Side-chain changes in a minibinder designed against a rubrerythrin diiron-binding domain

The target is a rubrerythrin diiron-binding domain-containing protein from Bacillales.

Target sequence: MPLPYSALQESMRIIHDTAAGESNAEAFYRRLLELAPSEEERTIISSIRDDERRHLQILREIYLAFTGKEVQVSVPISVYNEATSYEGALKQALYTKWRMIEQAGSILAAMPTGYYQNLLAKIAVDNVAIVSKWNYLLISLLHS

Starting binder sequence: DLAEALASALRQAESQVEREARAGSPRVPELQEALERFRRSLEDFERAREEAASAPPPSSPEEREEAERRRREEYERGFQALRALKDFHMALLQ

All structures and binding effects described here are computed, not measured.

The first mutation, L85->A, shortens a leucine in the binder's third helix that rests against target W98. The variant is predicted to bind far worse than the starting design, which remains the reference. No reliable bound arrangement emerges. A lone methyl group probably cannot cover the broad indole ring as leucine does.

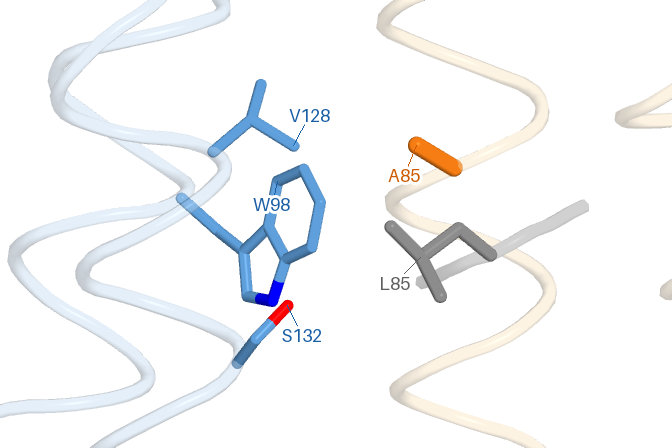
L85->A near target W98, V128 and S132, with the old side chain gray, the new one orange and target residues blue. In every panel, a dashed line is a polar contact in that particular model; the text goes by what most predictions agree on, which may be fewer bonds.

L85->R, L92->F and L93->Q replace three binder leucines that meet, respectively, target W98, target I139, and target L94, Y95 and L138. This mutant should bind much less avidly than the reference, and its placement is uncertain. Putting charged and polar groups against hydrophobic surfaces is a plausible cause, although the three effects cannot be separated.

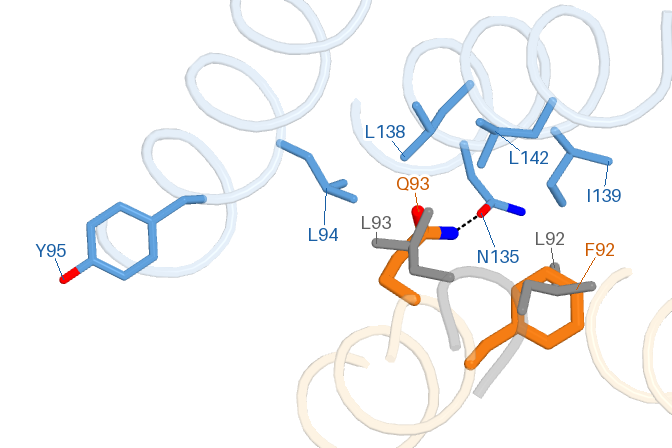
L93->Q and L92->F near target L94, Y95, L138 and I139.

L6->F enlarges a first-helix residue that only grazes target V128. The predicted result is weaker binding. The new ring does pack against V128, so the contacts do not explain the loss; added contact need not mean a better fit.

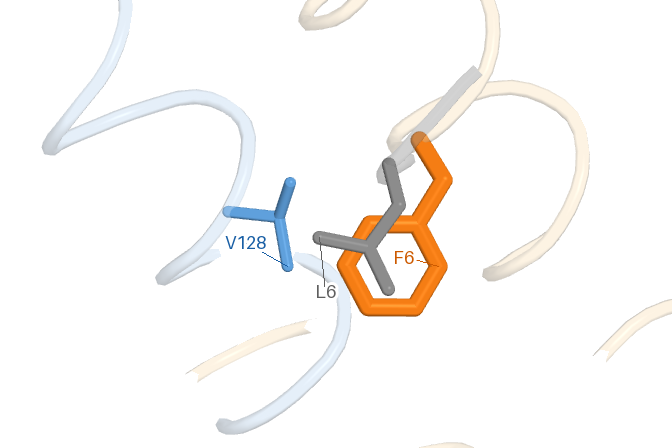
L6->F beside target V128.

L2->P, L85->K, K86->F and H89->F come together. Binder L2 brushes target V125 and V128, while the other three all touch target W98. K86 also forms a salt bridge with target E102, and H89 hydrogen-bonds to W98 and lies against target V131 and N135. The combination appears highly detrimental to predicted binding. The binder adopts a different pose, with K85 hydrogen-bonded to the backbone of target A65 and the other three new residues making no lasting contact. Dismantling so much around W98 probably costs the original arrangement.

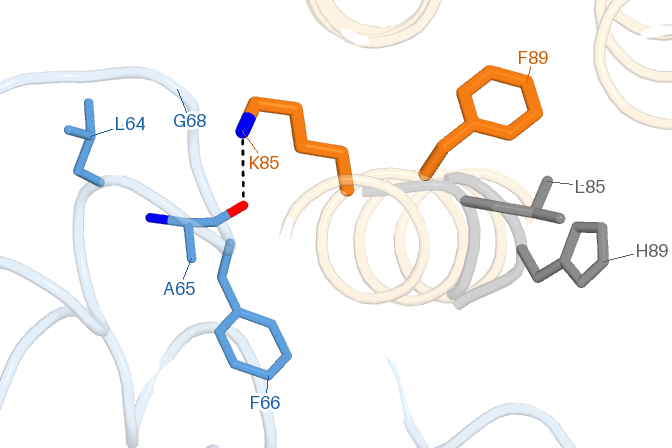
H89->F and L85->K, with the old binder laid onto the new pose and target L64, A65, F66 and G68 drawn.

E20->A, L82->Q and L85->F alter a hydrogen bond to target H143, a contact with target I101 and the leucine on target W98. The variant is predicted to bind far worse, with no dependable pose. Every substitution at binder position 85 has accompanied a large loss, suggesting a need for leucine's shape as well as its hydrophobicity, though only alanine is tested alone.

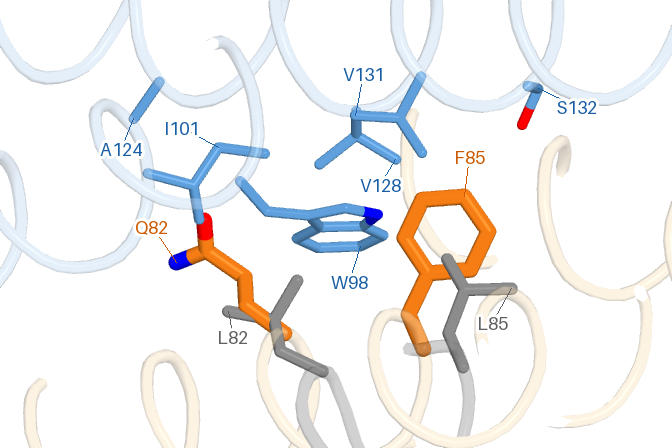
L85->F and L82->Q near target W98, I101 and V128.

Q12->R, R49->E, L82->F and A84->P are combined next. Binder Q12 hydrogen-bonds to the backbone of target S132 and L82 touches target I101, whereas R49 and A84 have no persistent partner. The mutant should bind less avidly than the reference. R12 still touches S132 but lacks the hydrogen bond. F82 reaches target W98, I101 and V128, and binder Y75 and F79 gain contacts with target L108, F79 also with A104. The lost bond, or a proline distorting the third helix, may outweigh this extra packing.

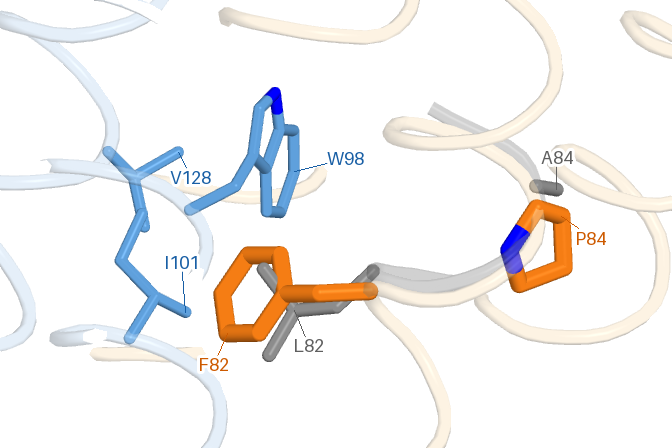
L82->F and A84->P with target W98, I101 and V128.

H89->Q exchanges the histidine that hydrogen-bonds to target W98 and packs against W98, V131 and N135. Here the prediction is better binding, and the variant becomes the reference. Q89 retains the hydrogen bond and the packing with W98 and N135. A flexible amide may meet the indole NH at a better angle than a rigid ring can.

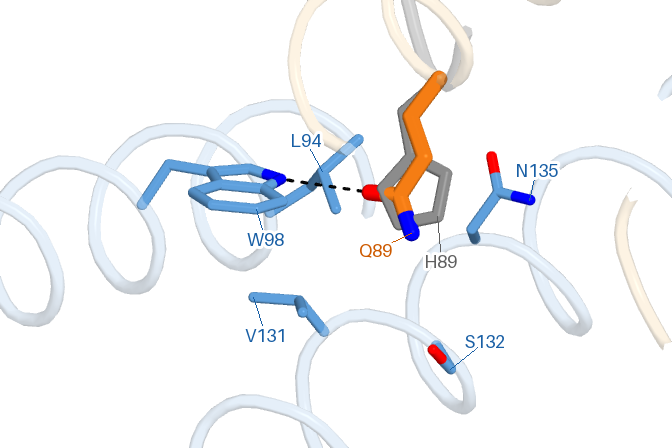
H89->Q among target W98, V131, S132 and N135.

A21->R changes a first-helix position with no regular target contact. It appears inconsequential for predicted binding and is not kept. The arginine finds no partner either, which probably explains the indifference.

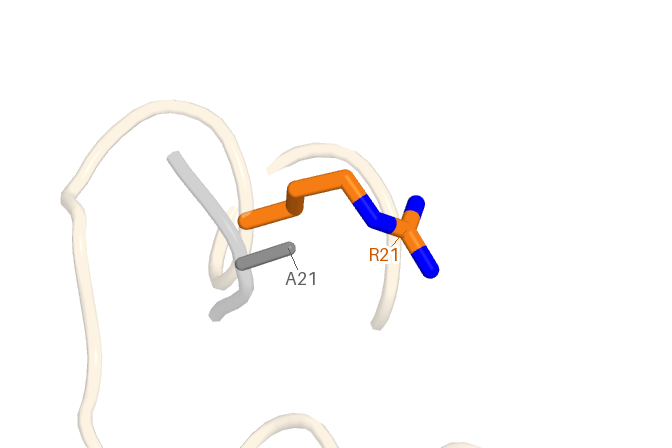
A21->R, with no target residue close enough to be drawn.

A9->L, F79->L, L82->I and Q89->N form the next variant. Binder A9 skims target S132, F79 has no stable contact, L82 meets target I101, and Q89 engages target W98 and N135. The variant is predicted to bind far worse and cannot be placed with confidence. Asparagine may be too short to reach W98, or leucine too bulky at position 9, but neither is tested alone.

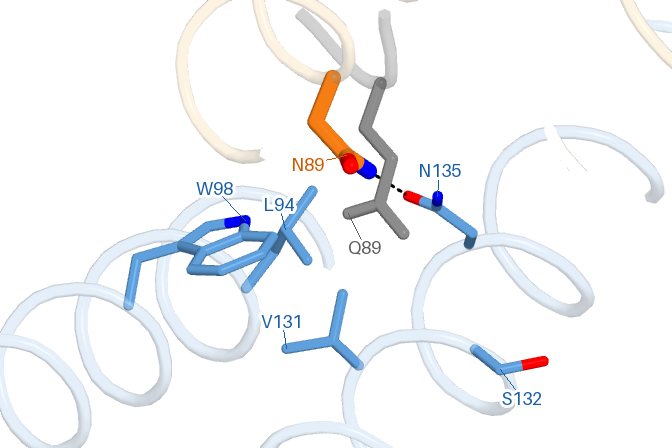
Q89->N with target W98, V131, S132 and N135.

A5->I, Q16->R, E20->D and F79->Y affect a small residue on target V128, hydrogen bonds to target N135 and H143, and a phenylalanine without a steady partner, respectively. The mutant should bind much less avidly than the reference. No convincing complex is obtained, so any cause is conjectural. Branched isoleucine could crowd V128 while the other first-helix mutations disturb polar contacts.

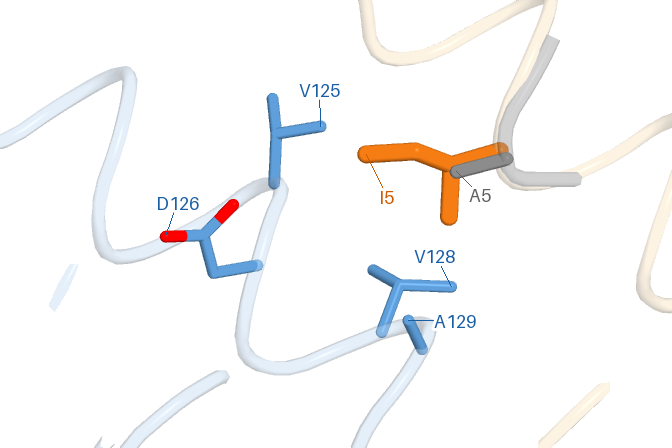
A5->I near target V125, D126, V128 and A129, with the variant laid onto the earlier design's pose.

Q12->N removes one methylene from the side chain that hydrogen-bonds to the backbone of target S132. The computed verdict is worse binding. N12 scarcely reaches S132, and a new contact between binder L82 and target W98 does not compensate. The amide is unchanged, so lost reach is the likely reason.

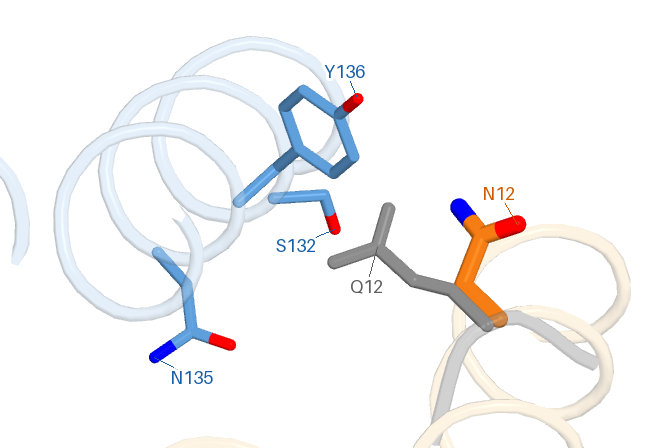
Q12->N beside target S132, N135 and Y136.

Q12->L, K86->M and M90->F replace the hydrogen bond to target S132, the lysine that meets target W98 and E102, and a methionine lying on target L94 and Y95. Together they appear strongly detrimental to predicted binding, leaving no reliable pose. Leucine and methionine cannot reproduce the two polar interactions, and phenylalanine may fit less readily than a flexible methionine.

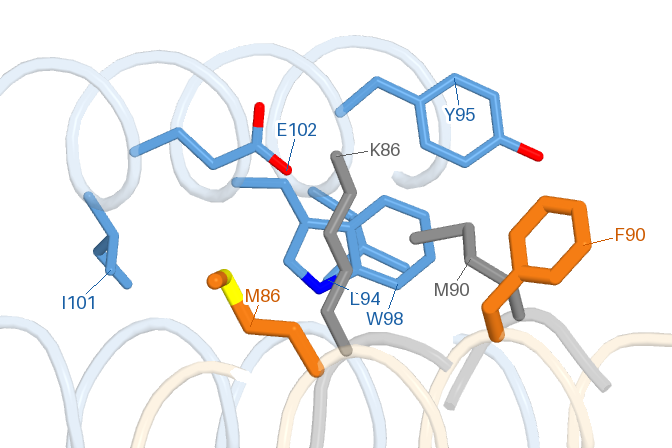
K86->M and M90->F near target L94, Y95, W98 and E102.

E66->A, Y75->L and L82->Q all fall in the third helix. Binder E66 has no consistent contact, Y75 grazes target G105, and L82 packs against target I101. The variant is predicted to bind better, and all three mutations enter the reference. A66 and L75 make no steady contact, and Q82 lightly touches target W98, I101 and V128. Binder L6 now packs on V128, while L93 loses target I139. These shifts do not clearly explain the gain. They do show that glutamine can be tolerated at 82, which casts further suspicion on its earlier companions, L85->F and E20->A.

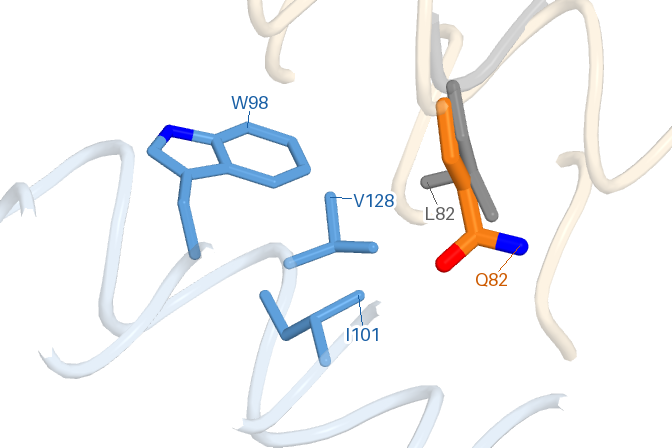
L82->Q with target W98, I101 and V128.

E63->G, R72->Q, F79->R and K86->R lie along the same helix. Binder E63 and R72 have no regular partners, F79 now rests on target G105, and K86 touches target W98 and pairs with E102. The mutant should bind more avidly than the reference, and it takes that role with all four mutations. G63 makes no contact, Q72 hydrogen-bonds to the backbone of target A109, and R79 stays on G105. R86 keeps W98, but the E102 salt bridge passes to binder R83. Binder R71 also bonds to the backbone of target M111 and touches T113. These additions plausibly outweigh the lost hydrogen bonds of binder Q12, Q16 and E20, though no single mutation can be credited.

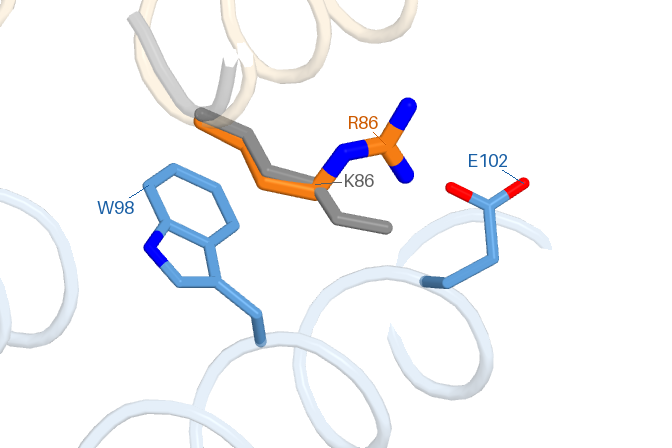
K86->R beside target W98 and E102.

Q12->Y replaces a glutamine that by now only brushes target S132. The prediction is essentially no difference, and the reference stands. Y12 lightly touches target S132, N135 and Y136; binder Q16 regains its bond to N135, while Q89 loses a contact with target V131. With its hydrogen bond already gone, position 12 probably has less to lose than before.

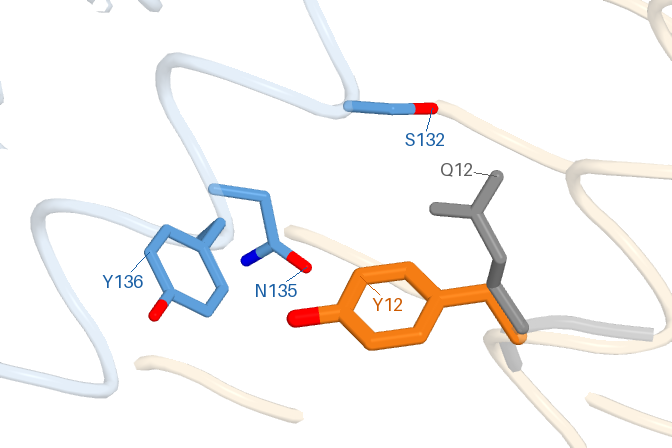
Q12->Y near target S132, N135 and Y136.

A5->M, L6->I, L92->W and L93->R change two binder residues on target V128 and two on target I139, with L93 also meeting target L138. The set appears very detrimental to predicted binding, and no trustworthy pose results. Bulk at 92 and charge at 93 may disrupt the hydrophobic patch, echoing the earlier aromatic and polar pair, but the first-helix mutations could also contribute.

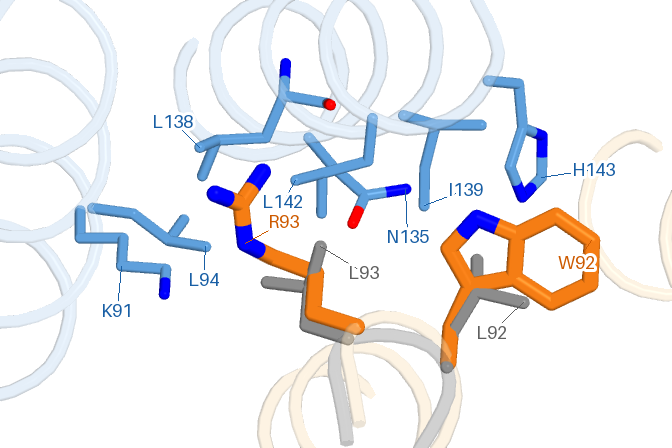
L93->R and L92->W near target L94, L138, I139 and L142, with the variant laid onto the earlier design's pose.

The best design therefore carries E63->G, E66->A, R72->Q, Y75->L, F79->R, L82->Q, K86->R and H89->Q. It is predicted to bind far better than the start, with a confidently modelled interface.

Final binder sequence: DLAEALASALRQAESQVEREARAGSPRVPELQEALERFRRSLEDFERAREEAASAPPPSSPEGREAAERRRQEELERGRQAQRALRDFQMALLQ

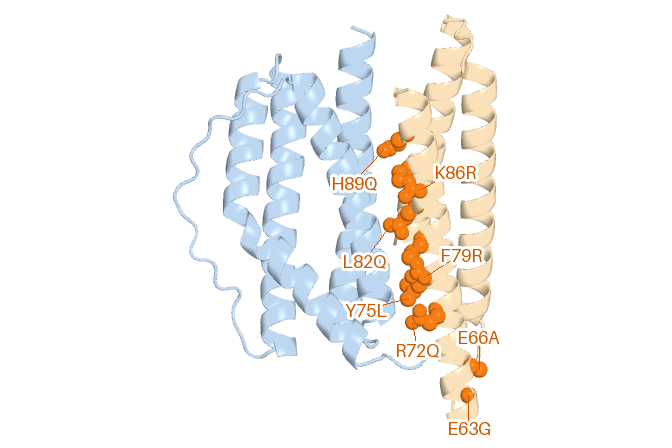
The final complex, with the target pale blue, the binder pale orange and side chains differing from the start as orange spheres.

The predictions favor an interface carried by the binder's third helix and centered on target W98. That ring is best served by leucine at 85, a long basic side chain at 86 and a hydrogen-bonding glutamine at 89. Nearby, binder M90, L92 and L93 supply flexible or aliphatic cover for target L94, Y95, L138 and I139, while A5 and L6 meet target V128. Further along, the favored design pairs binder R83 with target E102, lays R79 on target G105 and L75 on target L108 and A109, and uses R71 and Q72 to bond to the backbone of target L108, M111 and A109.

The predictions argue most directly against shrinking binder L85, enlarging L6 to phenylalanine, or shortening Q12 while it bonds to target S132. Combined mutations also caution, less conclusively, against other replacements at 85, nonpolar residues at 86, aromatics at 92, polar residues at 93 and proline within a helix.